# Fitting a nanobody to a mixed-charge surface on a GSKIP domain protein

How does a binder grip a surface where acidic and basic side chains lie beside exposed backbone and small hydrophobic patches? Each polar group it buries loses water and needs a new partner, and a charge that suits one neighbor may repel the next. This is the problem posed by our target, a GSKIP domain-containing protein from Nyssorhynchus. All structures and binding effects described here are predictions, and none are measured.

Target sequence: MPNNQGRIEKYHSYCDDDIIDWSTEATAIIEDIAQHIKEATLSKILKPTLSESFMNLTTLEDKRMCIKVSAVGLEVVGDEYDQNEKDRLELKRYETPYALLSDLSPSYINAFGNNLENALKQYLETSSNK

Starting nanobody: QVQLVESGGGLVQPGGSLRLSCAASGFKFSYYAMNWVRQPPGKGLEWVSDITRSGEYKTYVDSVEGRFTIIRDNDKKMVYLQMTSLKTEDTAVYYCAKDGSIYLGDAYGHEGQGTQVTVSS

Numbering is sequential along each chain and follows no antibody scheme. Residues belong to the binder unless identified as the target's.

At the start, the second binding loop, CDR2, lies against the strand containing target E39 and T41. Binder N35, D50 and D99 surround target K44 in the adjoining loop, while tyrosines from CDR1 and CDR3 reach a helical stretch. Each candidate is made from the best design so far, called the template, and compared with it.

## Y32N+Y103H

What happens when tyrosines in CDR1 and CDR3 become smaller polar residues?

Result: The predicted effect is strongly negative. In the template, Y32 rests against target E31 and hydrogen-bonds to it, while Y103 covers target D21 and S23. The candidate has no reliable binding pose. Lost aromatic surface may be responsible, though neither mutation is tested alone.

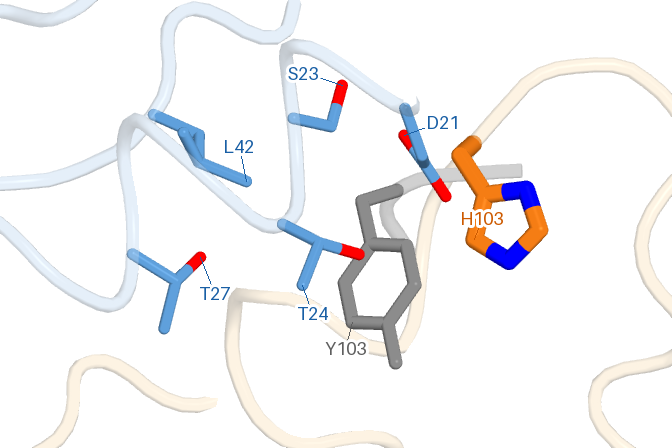
Y103H near target D21, S23 and L42, with the old side chain gray, the new one orange and target residues blue. Throughout, dashed lines are the polar contacts of just the one model drawn; the discussion ignores those that don't recur across predictions.

## S54G

How does removing a small CDR2 side chain affect the design?

Result: The calculation heavily disfavors it. S54 hydrogen-bonds to target E39 through both side chain and backbone, and with glycine the complex cannot be placed with confidence. Losing the hydroxyl and loosening the loop could both contribute.

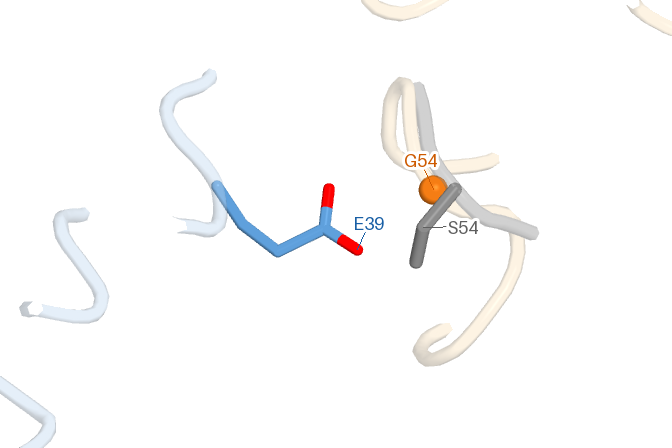
S54G beside target E39.

## E56K+Y57H

What does a charge reversal in CDR2 do when paired with a smaller ring?

Result: This candidate comes out far behind in the prediction. E56 sits near the like-charged target E39, and Y57 lies against target E39, R64 and Y81. Lysine might seem a natural remedy for the repulsion, but no dependable pose emerges. Nearby positive charges, target K38 and R64, may oppose it.

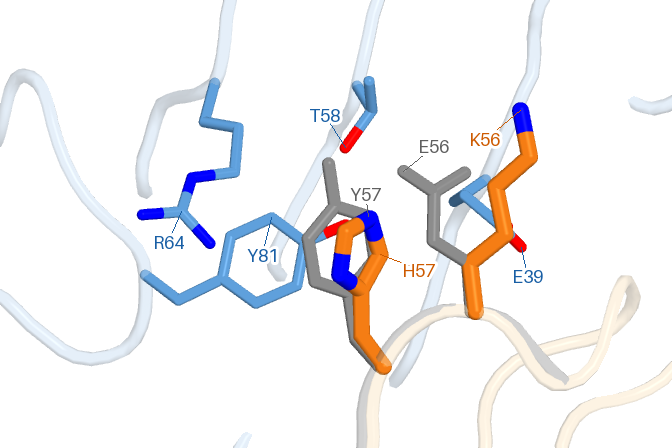
E56K+Y57H laid onto the template's pose, near target E39, R64 and Y81.

## R53Q

How does neutral glutamine compare with arginine in CDR2?

Result: Glutamine is favored by the calculation, and R53Q enters the template. Arginine hydrogen-bonds to the backbone of target A34, I37 and K38. Glutamine instead bonds to the backbone of target A40 and leans on target E39, keeping the backbone hydrogen bond to that residue. The shorter amide may fit the strand more closely.

The pose also shifts: E56 gains a salt bridge with target K38, L104 meets target P48, and Y57 leaves target E39.

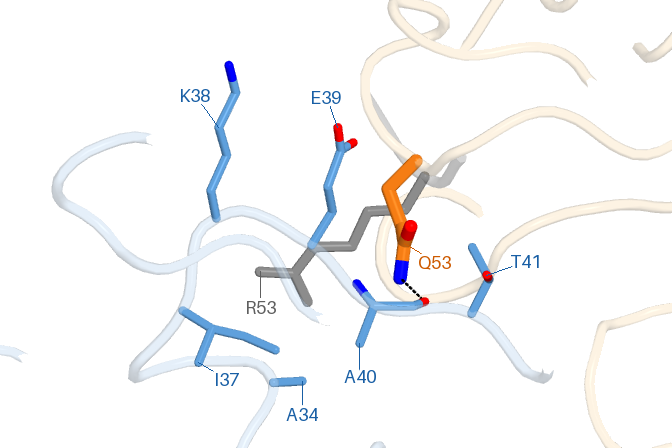
R53Q among target A34, K38, E39 and A40.

## Y31R+K98A

What if CDR1 gains a positive charge while the base of CDR3 loses one?

Result: The pair is far inferior by the score. In the template, Y31 lies against target Q35 and K98 only grazes target E31. The candidate's placement is uncertain, and these modest contacts do not explain so large a drop.

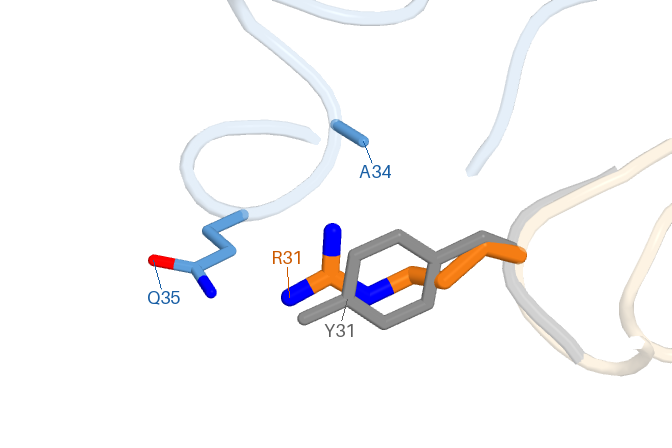
Y31R overlaid on the template's pose, beside target A34 and Q35.

## G100P+Y108D

How does CDR3 respond to a proline and an added acid?

Result: The prediction puts this candidate far behind. Proline settles against target T27 and L42, which glycine hardly reaches, and position 108 has no lasting contact in either form. As the pose shifts, Y103 gains contacts with target L42 and S43, but T52 leaves target T41, L104 leaves target P48, and E56 approaches the like-charged target D62. Those costs may outweigh the new packing.

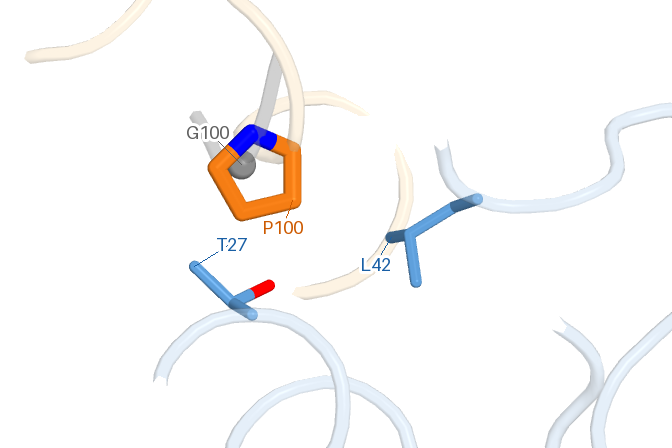
G100P near target T27 and L42, with the old binder laid onto the new pose.

## S54N+D99V

What follows from an amide in CDR2 and a hydrophobic side chain in CDR3?

Result: Together they are strongly disfavored by the calculation. S54 bonds to target E39, while D99 forms a salt bridge with target K44 and a hydrogen bond to the backbone of target L42. Valine's side chain can do neither of aspartate's jobs, which may help explain why no trustworthy pose appears.

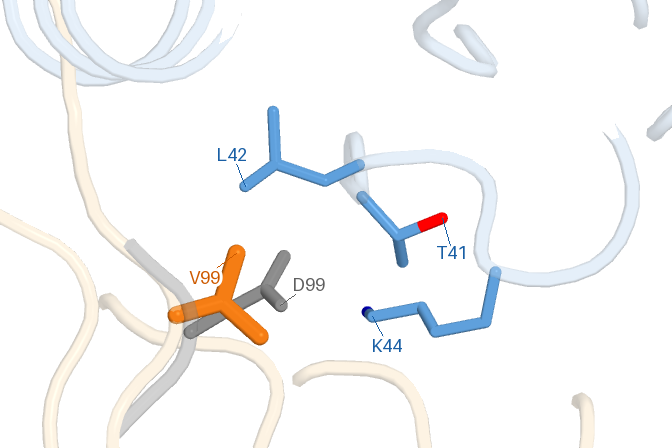
D99V laid onto the template's pose, near target T41, L42 and K44.

## E56S+Y57H

How does histidine at 57 fare with serine as its neighbor?

Result: This pair comes out ahead in the prediction, and both mutations are carried forward. Position 56 gives up its salt bridge with target K38 but replaces repulsion from target E39 with a hydrogen bond. H57 lies against target R64 as well as target Y81, while L104 loses target P48.

The contrast with E56K+Y57H suggests that the choice at 56 matters, although the template has also gained R53Q since then.

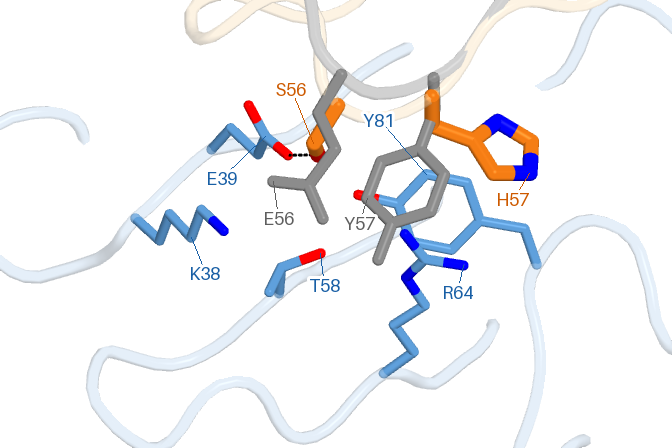
E56S+Y57H with target K38, E39, R64 and Y81.

## D99S

What happens when a hydroxyl replaces this CDR3 carboxylate?

Result: The predicted effect is large and negative. Serine can hydrogen-bond, but it cannot form D99's salt bridge with target K44 and may be too short to reach the backbone of target L42. The modelled complex becomes unreliable.

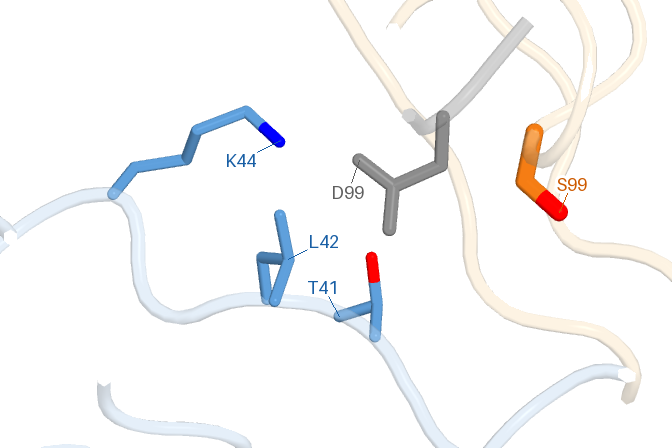
D99S beside target T41, L42 and K44.

## D50Y

How does an aromatic ring compare with an acid at the start of CDR2?

Result: By the score, tyrosine is far inferior. D50 forms a salt bridge with target K44, and the candidate finds no convincing pose. Tyrosine removes the charge and may also crowd the lysine.

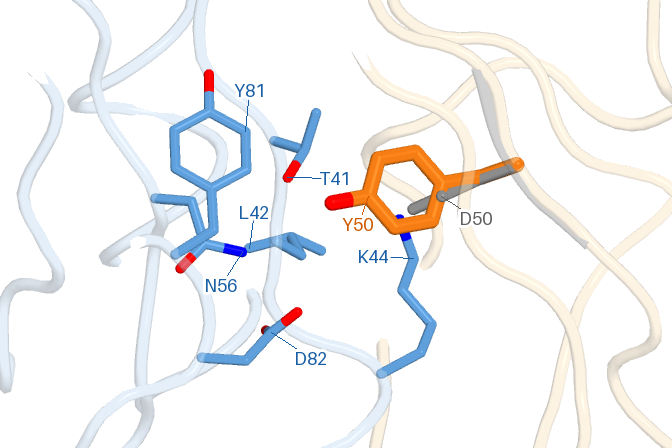
D50Y overlaid on the template's pose, near target T41, K44, Y81 and D82.

## D99N

What if position 99 keeps its shape but becomes neutral?

Result: Asparagine lands far behind in the prediction. It could in principle still bond to the backbone of target L42, yet no reliable pose results. With serine also faring badly, the likeliest requirement is a negative charge facing target K44.

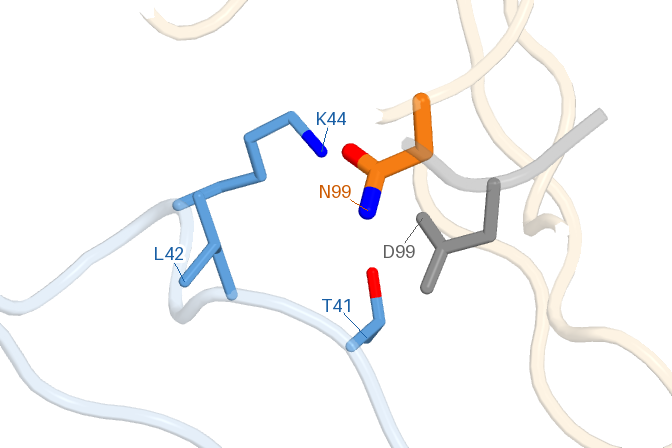
D99N near target T41, L42 and K44.

## G55E+S56R

What do two long, oppositely charged side chains do in the CDR2 turn?

Result: The calculation strongly disfavors them. G55 brushes target E39, whereas E55 finds no steady partner. R56 gains a salt bridge with target D62, but loses serine's hydrogen bond to target E39 and sits near the positive target K38. The new ion pair apparently does not repay the costs.

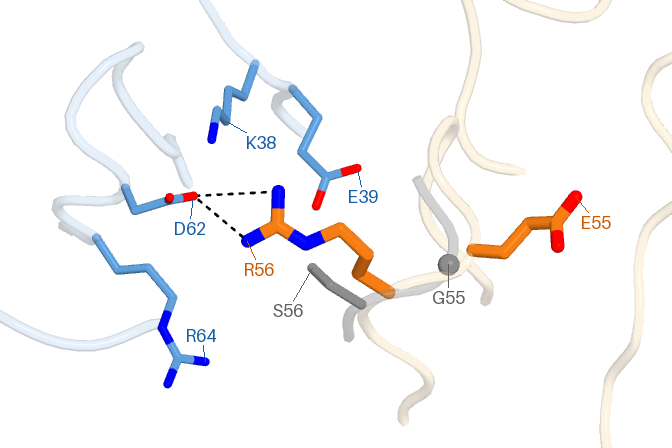
G55E+S56R with target K38, E39, D62 and R64.

## Y32R+G55I

How does arginine in CDR1 combine with isoleucine in CDR2?

Result: The combination is much inferior by the score. R32 trades tyrosine's packing against target E31 for a salt bridge, and I55 still only skims target E39. The shifted pose adds contacts with target K38, T41 and R64, but N35 loses its hydrogen bond to target K44 and H57 leaves target R64. The rearrangement may cost more than it supplies.

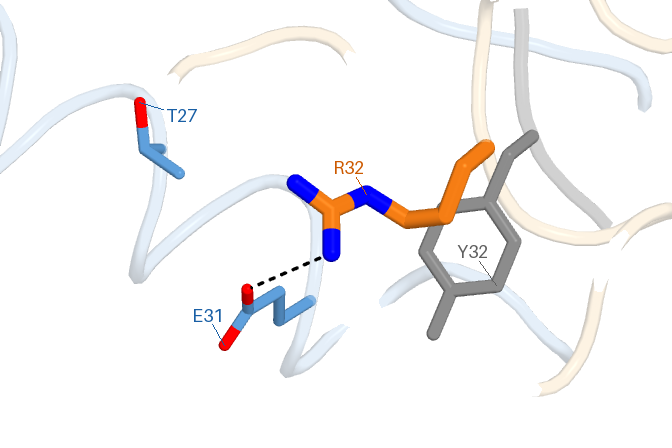
Y32R beside target T27 and E31.

## S54N+S56Q

What changes when two CDR2 serines become amides?

Result: The effect is predicted to be sharply negative. Both serines hydrogen-bond to target E39, and neither replacement does. The pose moves, bringing Y31 against target E31 and Q35 while separating N35 from target K44 and T59 from target I45. Amides can donate hydrogen bonds, but these are probably too long for the site.

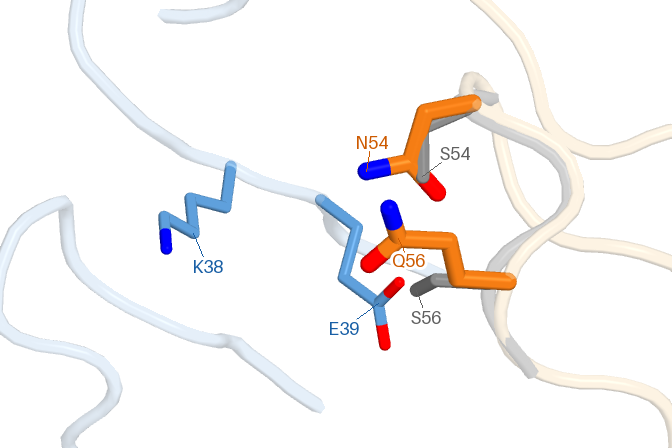
S54N+S56Q near target K38 and E39, with the old binder laid onto the new pose.

## G55A

What does one added methyl group do in the CDR2 turn?

Result: The prediction is essentially unchanged, and the template keeps glycine. Either residue makes only glancing contact with target E39, so the methyl seems to be tolerated without adding anything.

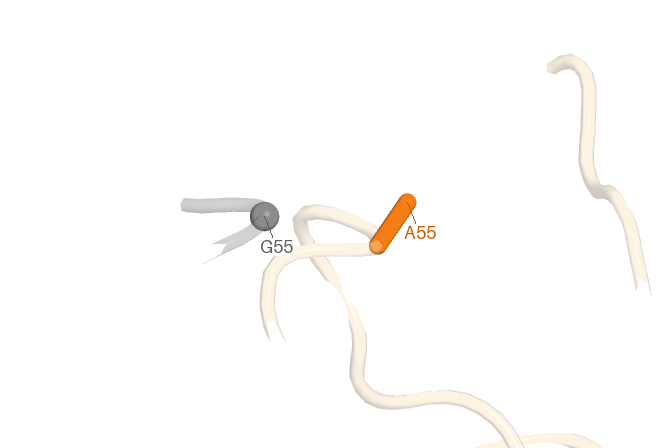
G55A, with no target residue close enough to be drawn.

## N35D+D50Y

What if the acid at position 50 moves to 35, at the end of CDR1, and tyrosine takes its place?

Result: This arrangement is heavily disfavored by the calculation. In the template, N35 hydrogen-bonds to target K44 and D50 pairs with its charge. As with D50Y alone, no dependable pose is found, so the new acid does not appear to compensate.

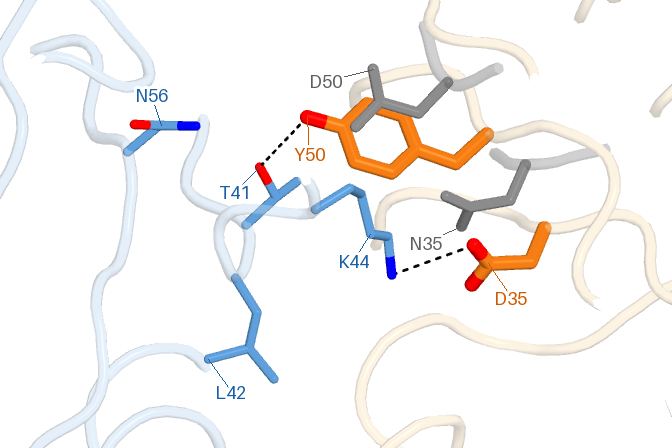
N35D+D50Y near target T41, L42, K44 and N56.

## N35S+G55R

How does a shorter side chain at 35 combine with a long, basic one at 55?

Result: The candidate falls far behind in the prediction. Its placement on the target is uncertain. Serine may not reach target K44 as N35 does, and arginine may disturb the turn where G55 skirts target E39, but the two effects cannot be separated.

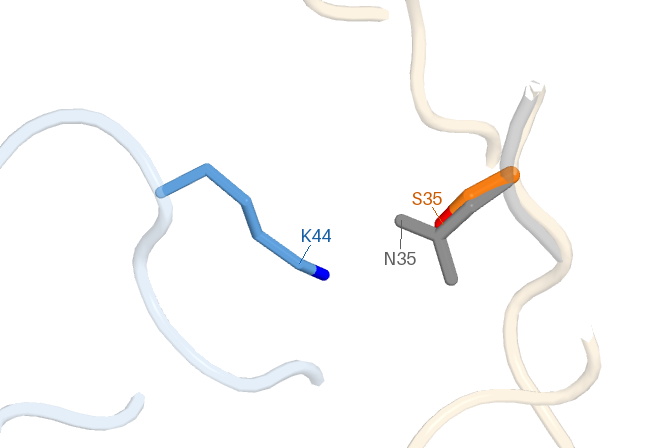
N35S laid onto the template's pose, beside target K44.

## Y31N+S101D

What happens when CDR1 loses a ring and CDR3 gains an acid?

Result: The predicted effect is positive, and both mutations join the template. Y31 rests on target A34, whereas N31 has no lasting target contact, and position 101 has none before or after. The pose shifts, but the contacts do not explain the gain, and neither mutation can take the credit alone.

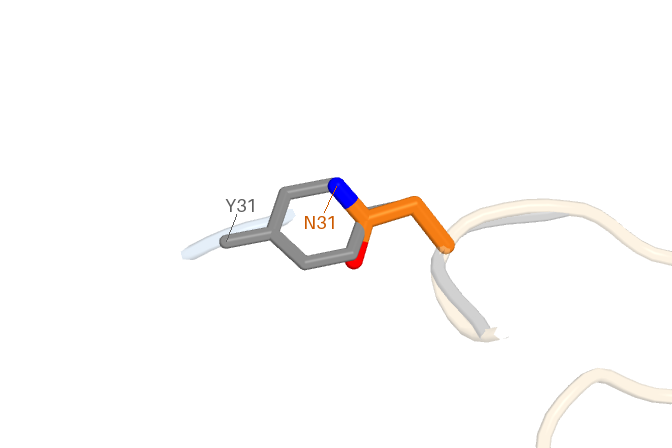
Y31N with the old binder laid onto the new pose and no target residue near enough to be drawn.

## The resulting design

The best design carries Y31N+R53Q+E56S+Y57H+S101D. It is far superior to the start by the score, and its interface is predicted with confidence.

Final sequence: QVQLVESGGGLVQPGGSLRLSCAASGFKFSNYAMNWVRQPPGKGLEWVSDITQSGSHKTYVDSVEGRFTIIRDNDKKMVYLQMTSLKTEDTAVYYCAKDGDIYLGDAYGHEGQGTQVTVSS

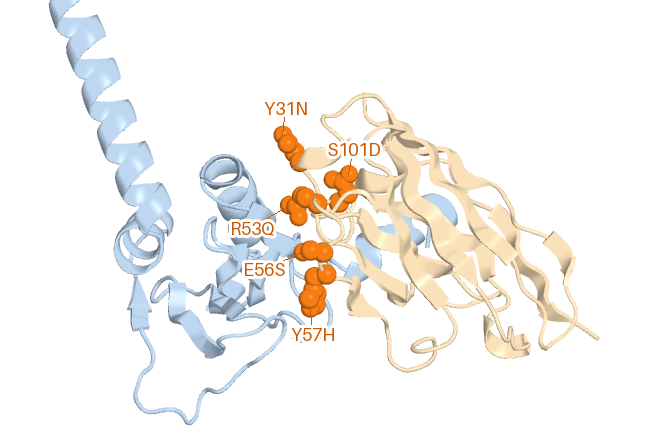
The whole final complex, with the target pale blue, the binder pale orange and side chains that differ from the start as orange spheres.

## What this target wants from a binder

The predictions favor a polar cradle for target K44: acids at 50 and 99, supported by a hydrogen bond from N35 and packing from W47 and I102. Every candidate that removes either acid is strongly disfavored, even with asparagine at 99.

Around target E39, they favor small, neutral hydrogen-bond donors, namely T52, S54 and S56, with Q53 reaching the backbone of target A40. Position 55 accepts glycine or alanine. Rings cover the surrounding surface in the final model: Y32 on target E31, H57 on target R64 and Y81, and Y103 on target S23, L42 and P48.

The calculations argue against removing the hydroxyl at 54 and, on the evidence of paired mutations only, against long side chains at 54 to 56 or replacing the tyrosines at 32 and 103. They also caution against pursuing a new salt bridge at the expense of the hydrogen bonds around target E39 and K44.